# Fitting a nanobody to a DUF2478 protein

How does a binder cover a patch of hydrophobic side chains surrounded by charges? It has to shield the greasy part from water while leaving the charged groups solvated or paired. The DUF2478 domain-containing protein of Aliiroseovarius crassostreae poses this problem where a helix lies beside a strand.

Target sequence: MKLAYVIAPGRGKTNELLAGVADALGERGLRLAGTVQLDTERAEEFHCDMDVLVLPDGPKIRISQYLGANARGCKLNPEALEMAVAATETQITKGADLLIVNKFGKQEAEGRGFRHAVGEALSRDIPAIIGVAGTTVDAFLDYVGDAEELPPEPDALLSWALEATGQTK

Starting nanobody: QVQLQESGGGLVQAGGSLRLSCAGSGRFSRFYIVAWFRQAPGKEREFVSSIDLAEGPTVYRDSVKGRFTIARDNAANAVYLQMNSLKPEDTAVYYCAAHSTTDNSLYWGQGTQVTVSS

Structure prediction before any mutation:
């Protein structure tokens, strides 16, 4: 089983890296499963819209929640996250060459979210690239056993993915 | 704004069956995914099952696989959860949730109580 993870400084950088790799692999015709987070520009700085695109072609699901005018920061909507997980498991069942999970974070460390989907991909020998929060990397490694940490650079992620999926060059 | 209403809950003996319905005030074609969640007293709300309305695939929590079936009924503009071989641990309030294609948000029903007696 081939499994890699990335811990990028700054939240926006990991999202950019994983979305870029997903685009590049999709252009090469690979069957992708999983999610990438989309950065949505808003008119007001205090709104927080965390949307994920379920690979390959949707749906787009809002996984944040805005809890009124006084909400601070992005609050995860755990039930929305579970909807994205369900859609991802559907894609894994259809067949996938590579799984991309934008974030293995607190939900996953606590046994929810994408934790089961990552385990399912491992059991099916589907290679995976996982974005991991620095605060949950120990929980991630405890769960998966062993994984390759990749530099947070587009070429490193793409090269790893092409090799893991059996693509030449 | 779309309104969702669950129905079909009730009291049933272990081993029995119930059929829950989730009806929407608008056509379900505006949704991509419809899901059932449940919440037992003192526990977090948990995923039960979902159906992809565009392509039809279904997903089930492991503990309900083989016992529960989610399906769409276009004639009634509804999604159903058929629950067979019910167990006391299935006791919970069951909620319908739908993902809207227009704003990427989830919409929720009010919930319907399911109680399974031993």

Numbering is sequential along each chain and follows no antibody scheme. All structures and outcomes here are computer predictions, with nothing measured in a laboratory. Each round makes replacements in the current lead, the best nanobody so far, and is compared with it. Residues belong to the nanobody unless marked as the target's.

## The helix face and the neighbouring strand

Problem: Ile33 rests against target Met83 and Ala87. Asn104 touches target Lys60 and Ile61 and shares a backbone hydrogen bond with target Arg62. What does Ile33→Met/Asn104→Pro do?

Solution: The pair ranks worse and is dropped. Met33 touches only target Met83, while Pro104 lies against target Ile61 and Arg62 and keeps the backbone bond. Arg45 gains a salt bridge to target Glu79. This round cannot separate the two replacements.

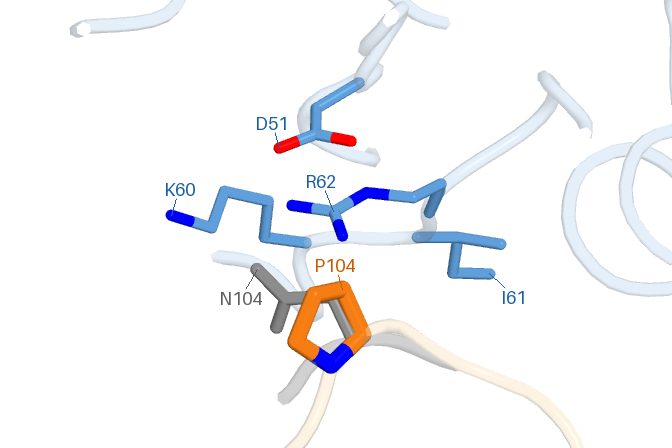
Asn104→Pro beside target Asp51, Lys60, Ile61 and Arg62, with the old side chain gray, the new one orange and target residues blue. These views use one predicted model apiece and draw its polar contacts as dashes; the text counts only contacts that most of the models share.

Problem: Ala97, at the base of CDR3, grazes target Met83. How does Ala97→Ser fare?

Solution: It underperforms badly in silico, leaving no reliable placement for the nanobody. A hydroxyl may be costly to bury so near the methionine.

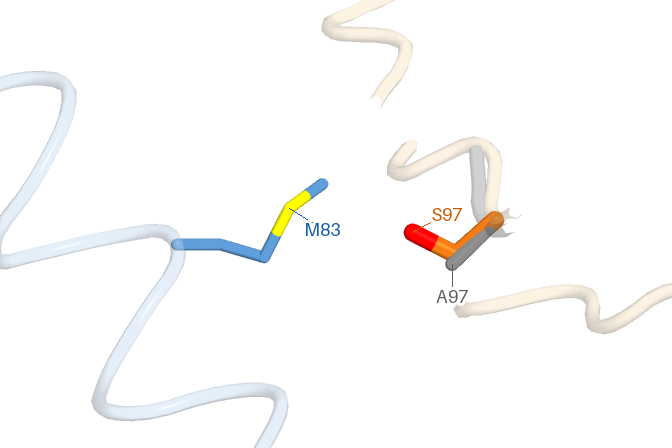
Ala97→Ser, overlaid on the earlier design's pose, near target Met83.

Problem: Glu55 in CDR2 forms a salt bridge with target Lys94. What follows from Glu55→Asp?

Solution: The modelled interaction gets stronger, and Asp55 joins the current lead. The bridge persists, so the contacts do not explain the gain. Perhaps the shorter acid gives up less freedom on pairing.

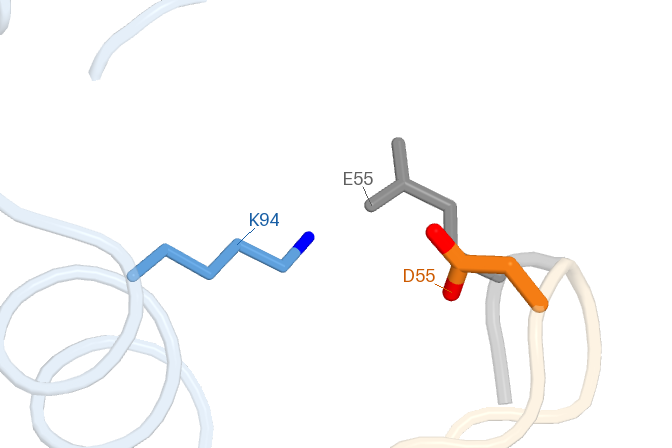
Glu55→Asp beside target Lys94.

Problem: Ala98 brushes target Met83, and Asn104 lies along target Lys60, Ile61 and Arg62. What about Ala98→Val/Asn104→Phe?

Solution: This variant ranks worse. Val98 has no lasting contact, and Phe104 touches target Lys60 and Arg62 without the backbone bond. Elsewhere, Ile33 and Phe47 gain contacts while Tyr32, Ala35 and Phe37 lose some. Extra bulk at either position may disturb the fit.

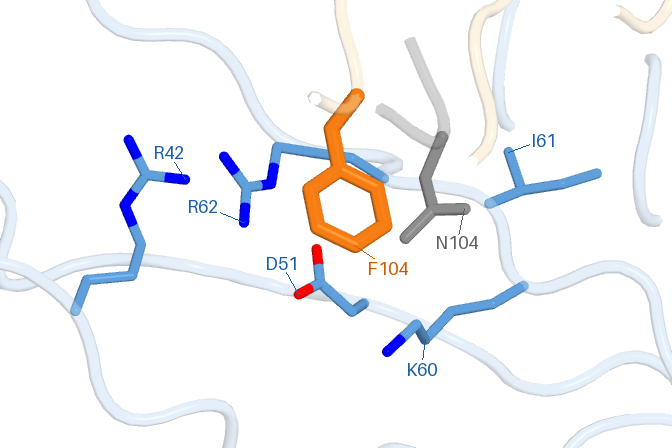
Asn104→Phe among target Arg42, Asp51, Lys60, Ile61 and Arg62.

Problem: Tyr32 leans on target Pro59, and Asn104 meets target Lys60, Ile61 and Arg62. How does Tyr32→Phe/Asn104→Glu compare?

Solution: It ranks far worse, with no dependable complex predicted. The lost hydroxyl, the added charge or both could be responsible.

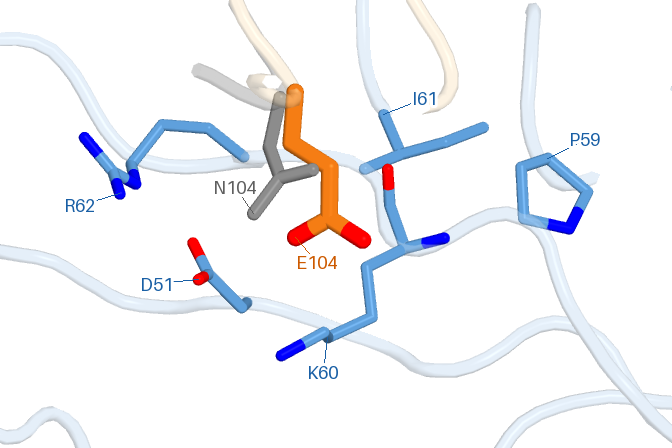
Asn104→Glu, overlaid on the earlier design's pose, near target Asp51 and Pro59 through Arg62.

## CDR2 and CDR3 around the rim

Problem: Asp52 has no regular partner on the target. What happens with Asp52→Glu?

Solution: It outperforms the current lead in silico and is carried forward alongside Asp55. Glu52 touches target Thr90 and hydrogen-bonds to it. The extra methylene probably brings the same acidic group within reach of the threonine hydroxyl.

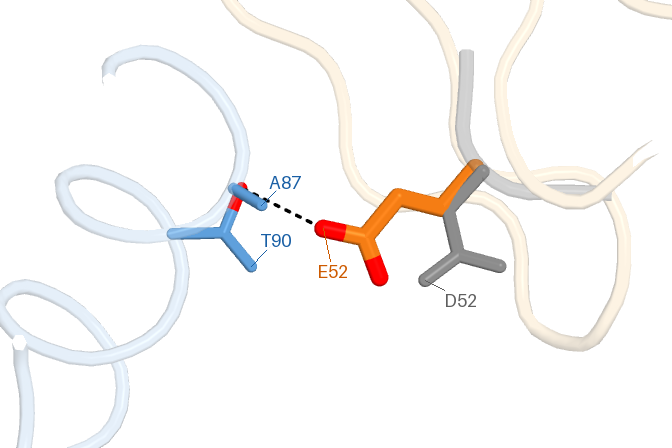
Asp52→Glu near target Ala87 and Thr90.

Problem: Asn104 now touches target Lys60 and bonds to the backbone of target Arg62, while Leu106 covers target Glu79, Ala80 and Met83. Where does Asn104→Pro/Leu106→Ile land?

Solution: The modelled interaction gets much weaker. Pro104 keeps the bond and contacts target Ile61 and Arg62, Ile106 retains only target Ala80 and Met83, and Glu52 gains a salt bridge to target Lys94. These contacts do not single out a cause.

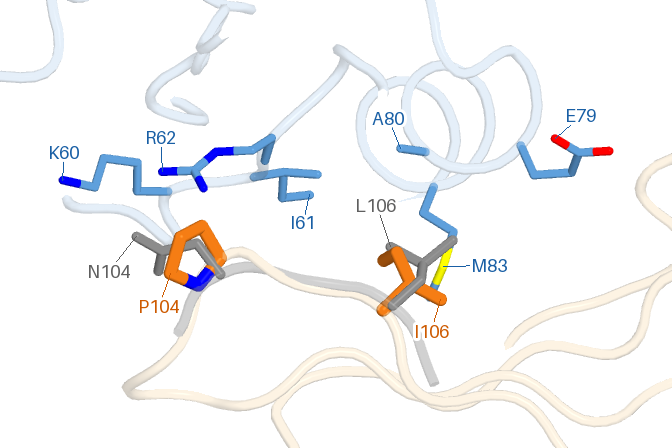
Asn104→Pro/Leu106→Ile with target Lys60 through Arg62, Glu79, Ala80 and Met83.

Problem: Ser50 just reaches target Ala86, and Asp55 pairs with target Lys94. What is the effect of Ser50→Ile/Asp55→Glu?

Solution: The design ranks far worse. Ile50 sits against target Ala86 and Glu55 keeps the bridge, but Phe37 loses target Met83. Undoing the earlier gain at position 55 probably contributes, and isoleucine may also crowd the helix.

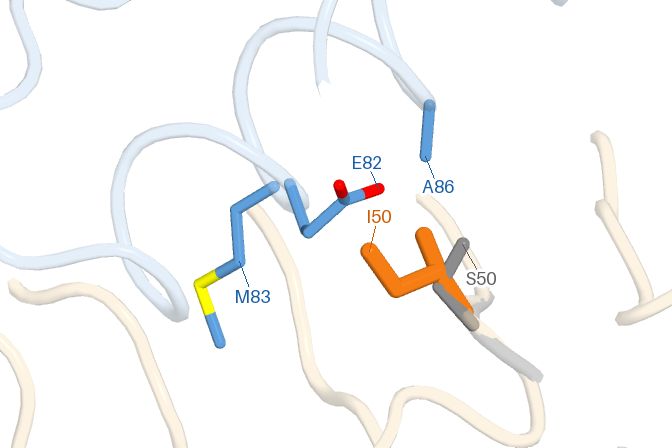
Ser50→Ile near target Glu82, Met83 and Ala86.

Problem: With Asn104 against target Lys60 and bonded to target Arg62, what does Asn104→Pro do alone?

Solution: It underperforms by a wide margin in silico. The backbone bond survives, the ring meets target Ile61 and Arg62, and Arg45 pairs with target Glu79. The contacts leave the drop unexplained, though proline's restricted backbone may strain CDR3.

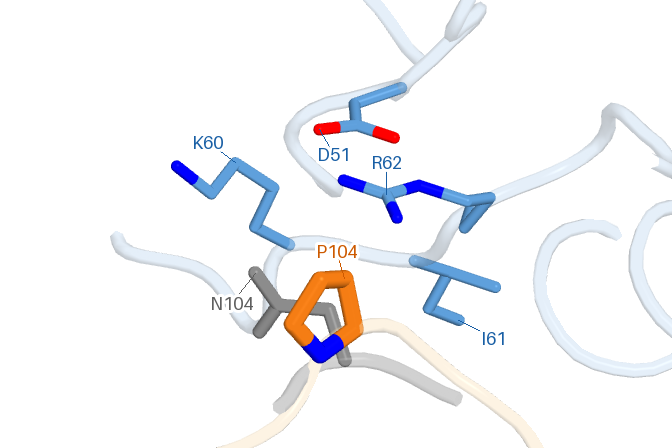
Asn104→Pro beside target Asp51, Lys60, Ile61 and Arg62.

Problem: Neither Leu53 nor Ser105 consistently touches the target. How does Leu53→Ile/Ser105→Asp rank?

Solution: It comes out about level, so the current lead stays. Neither new residue engages the target, which likely explains the tolerance. Phe37 again loses target Met83, suggesting that this loss alone need not be costly.

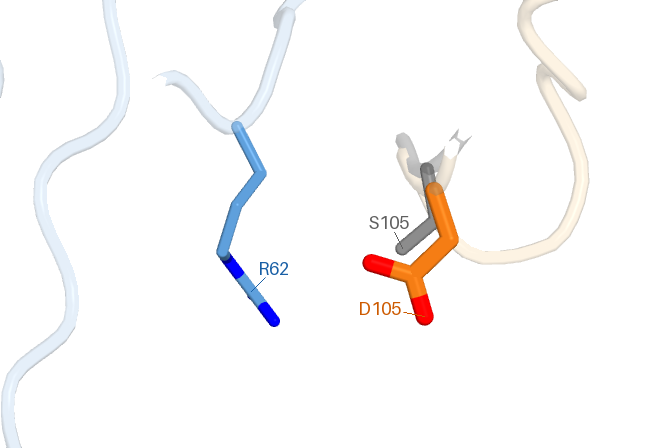
Ser105→Asp near target Arg62.

Problem: Ser100 also lacks a stable target contact. What comes of Ser100→Arg?

Solution: The modelled interaction weakens. Arg100 finds no partner on the target, and His99 loses target Pro59. Asn104 trades its backbone-to-backbone bond for other hydrogen bonds, to target Asp51 and the backbone of target Arg62, which it also leans on. The replacement seems to act indirectly by rearranging the loop.

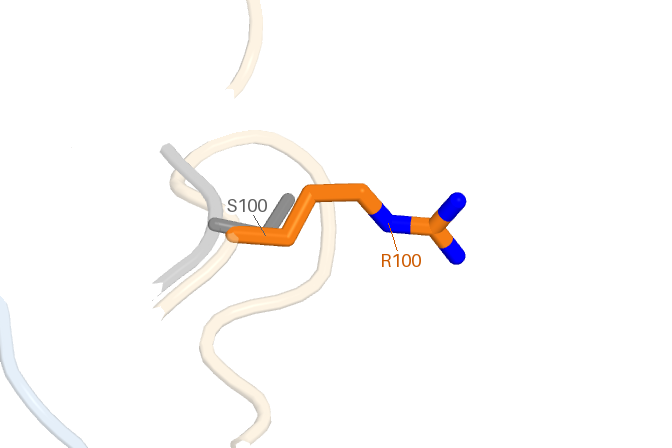
Ser100→Arg, with no target residue close enough to draw.

## The surroundings of target Met83

Problem: Ala98 makes glancing contact with target Met83. What does Ala98→Pro bring?

Solution: It ranks far worse. Pro98 holds no target contact, and the nanobody shifts. Tyr32 and Phe47 gain hydrogen bonds, but Phe37, Pro57 and His99 lose target Glu82, Thr90 and Pro59, respectively. As the valine pair hinted, the base of this loop may have little tolerance for a new shape.

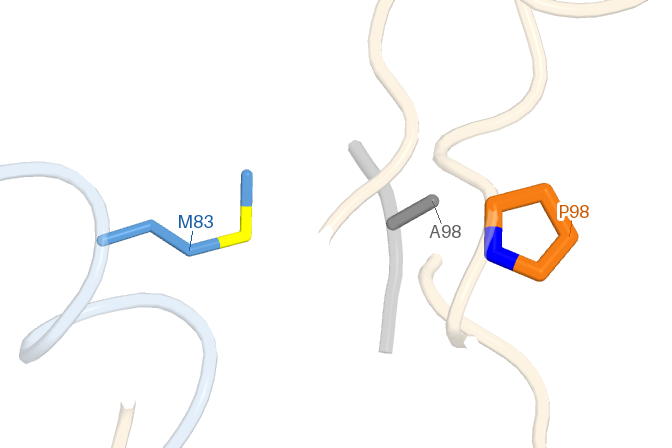
Ala98→Pro near target Met83.

Problem: Ala35 lightly touches the same target methionine. How does Ala35→Ser compare?

Solution: The variant falls far behind in silico, and its position on the target becomes uncertain. As at position 97, a polar hydroxyl probably suits this hydrophobic neighbourhood poorly.

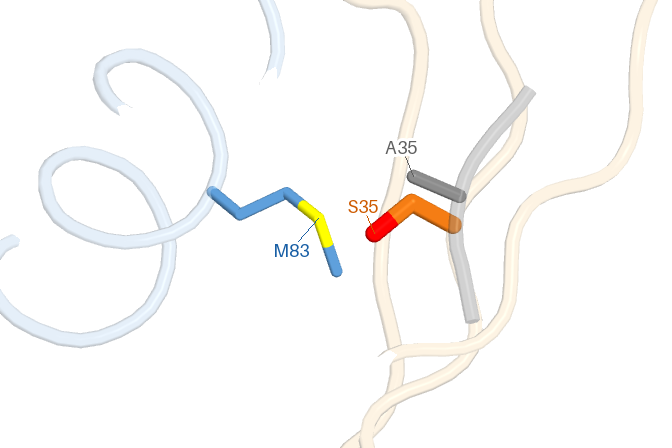
Ala35→Ser near target Met83.

Problem: Ile33 lies against target Met83 in the current lead. What happens with Ile33→Glu?

Solution: It ranks far worse, and no trustworthy pose emerges. A carboxylate here would likely shed water without finding a compensating charge.

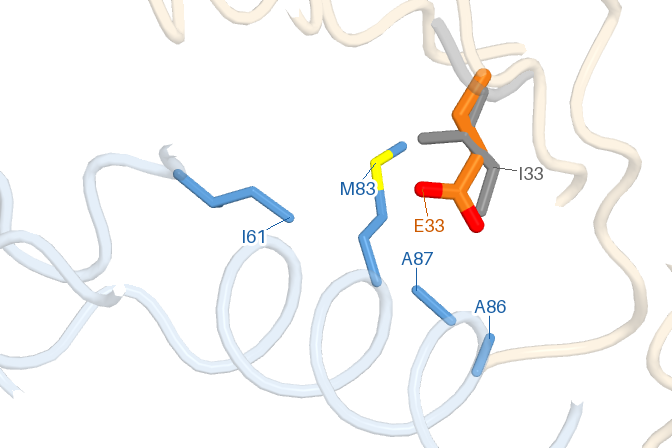
Ile33→Glu, overlaid on the earlier design's pose, near target Ile61, Met83, Ala86 and Ala87.

Problem: Ser50 skims target Ala86, and Leu106 contacts target Glu79, Ala80 and Met83. What about Ser50→Tyr/Leu106→Ser?

Solution: The modelled interaction becomes much weaker. Tyr50 reaches target Ala86 and Ala87, and Arg45 pairs with target Glu79, but Ser106 loses touch with the target. Tyr32 leaves target Pro59, and Asn104 loses its backbone bond. Crowding at position 50 and lost hydrophobic cover at 106 are both plausible causes.

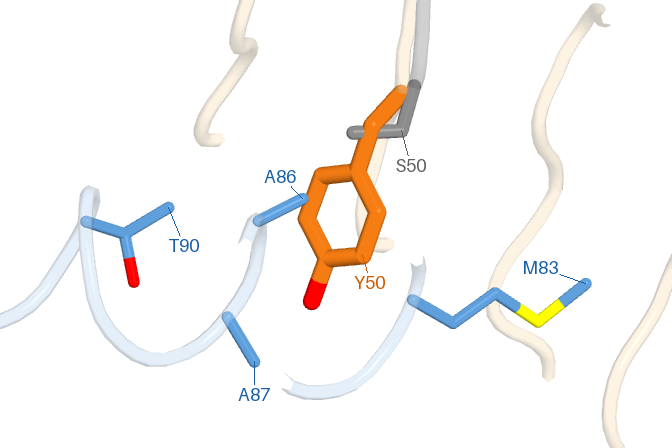
Ser50→Tyr near target Met83, Ala86, Ala87 and Thr90.

Problem: Ile33 and Leu106 both meet target Met83, with Leu106 also on target Glu79 and Ala80. How does Ile33→Met/Leu106→Ile fare?

Solution: The pair ranks better and becomes the current lead. Met33 spans target Met83, Ala86 and Ala87, while Ile106 keeps target Ala80 and Met83. Flexible methionine may follow the helix surface more closely, but neither replacement can take sole credit. Each appeared earlier with Pro104, which may have masked a benefit.

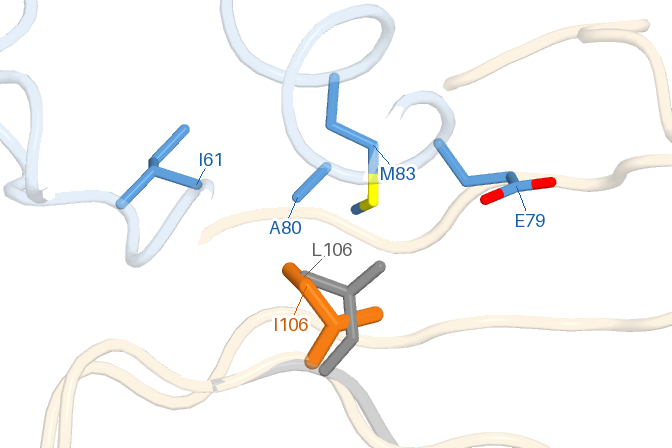
Leu106→Ile among target Ile61, Glu79, Ala80 and Met83.

## CDR3 between helix and strand

Problem: Ile106 rests on target Ala80 and Met83. What does Ile106→Phe do?

Solution: It underperforms in silico. Phe106 keeps both contacts and adds target Ile61, so lost contact is not the explanation. The rigid ring may fit this space less comfortably than an aliphatic chain.

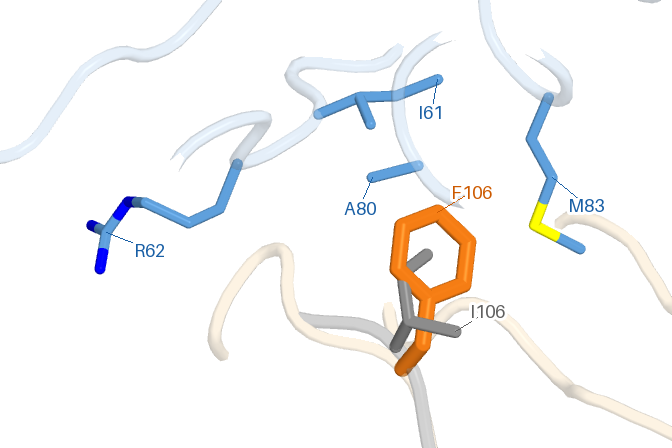
Ile106→Phe near target Ile61, Arg62, Ala80 and Met83.

Problem: Asn104 still touches target Lys60 and bonds to target Arg62. With Met33 and Ile106 present, how does Asn104→Pro rank?

Solution: It ranks worse, and Asn104 stays. Pro104 touches target Lys60, Ile61 and Arg62 with the backbone bond intact, again suggesting a cost in loop geometry that contacts do not reveal.

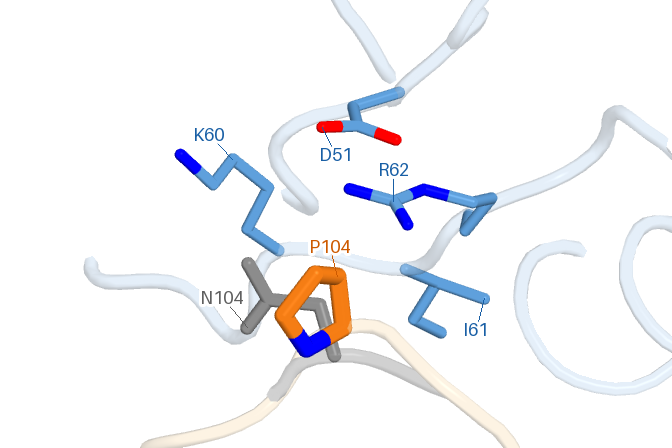
Asn104→Pro with target Asp51, Lys60, Ile61 and Arg62.

## The interface as a whole

The best design overall carries Ile33→Met/Asp52→Glu/Glu55→Asp/Leu106→Ile. It ranks far better than the starting nanobody, and its interface is predicted with confidence.

Final sequence: QVQLQESGGGLVQAGGSLRLSCAGSGRFSRFYMVAWFRQAPGKEREFVSSIELADGPTVYRDSVKGRFTIARDNAANAVYLQMNSLKPEDTAVYYCAAHSTTDNSIYWGQGTQVTVSS

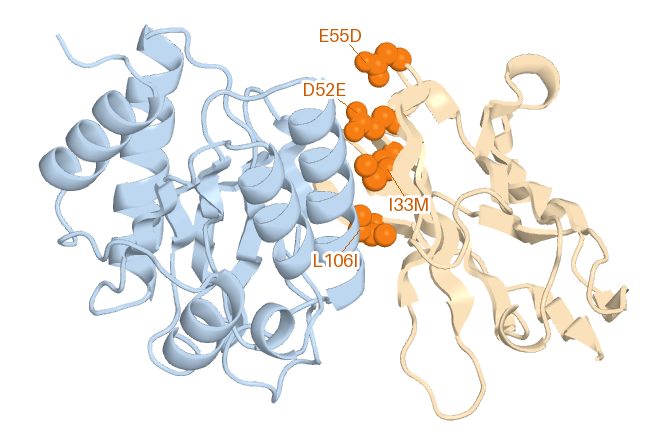
The final complex, with the target pale blue, the nanobody pale orange and side chains that differ from the start as orange spheres.

The predictions favor a nonpolar enclosure for target Met83, with Met33 and Ile106 together, Phe37 alongside, and small alanines at 35, 97 and 98. Framework residues Phe37, Arg45, Phe47 and Trp108 also line the helix, as do Pro57 and Val59 in CDR2, though none of these is varied.

At the rim, they favor acids of suitable length: glutamate at 52 for target Thr90 and aspartate at 55 for target Lys94. Along the strand, the preferred design keeps Tyr32 on target Pro59, with His99 and Asn104 bonded to the target backbone.

They argue against hydroxyls at 35 or 97, an acid at 33, proline at 98 or 104, arginine at 100 and phenylalanine at 106. Bulk at 50 is also suspect, although it appears only in pairs. Several lower-ranking variants gain contacts, so a new contact alone is a poor reason to keep a replacement.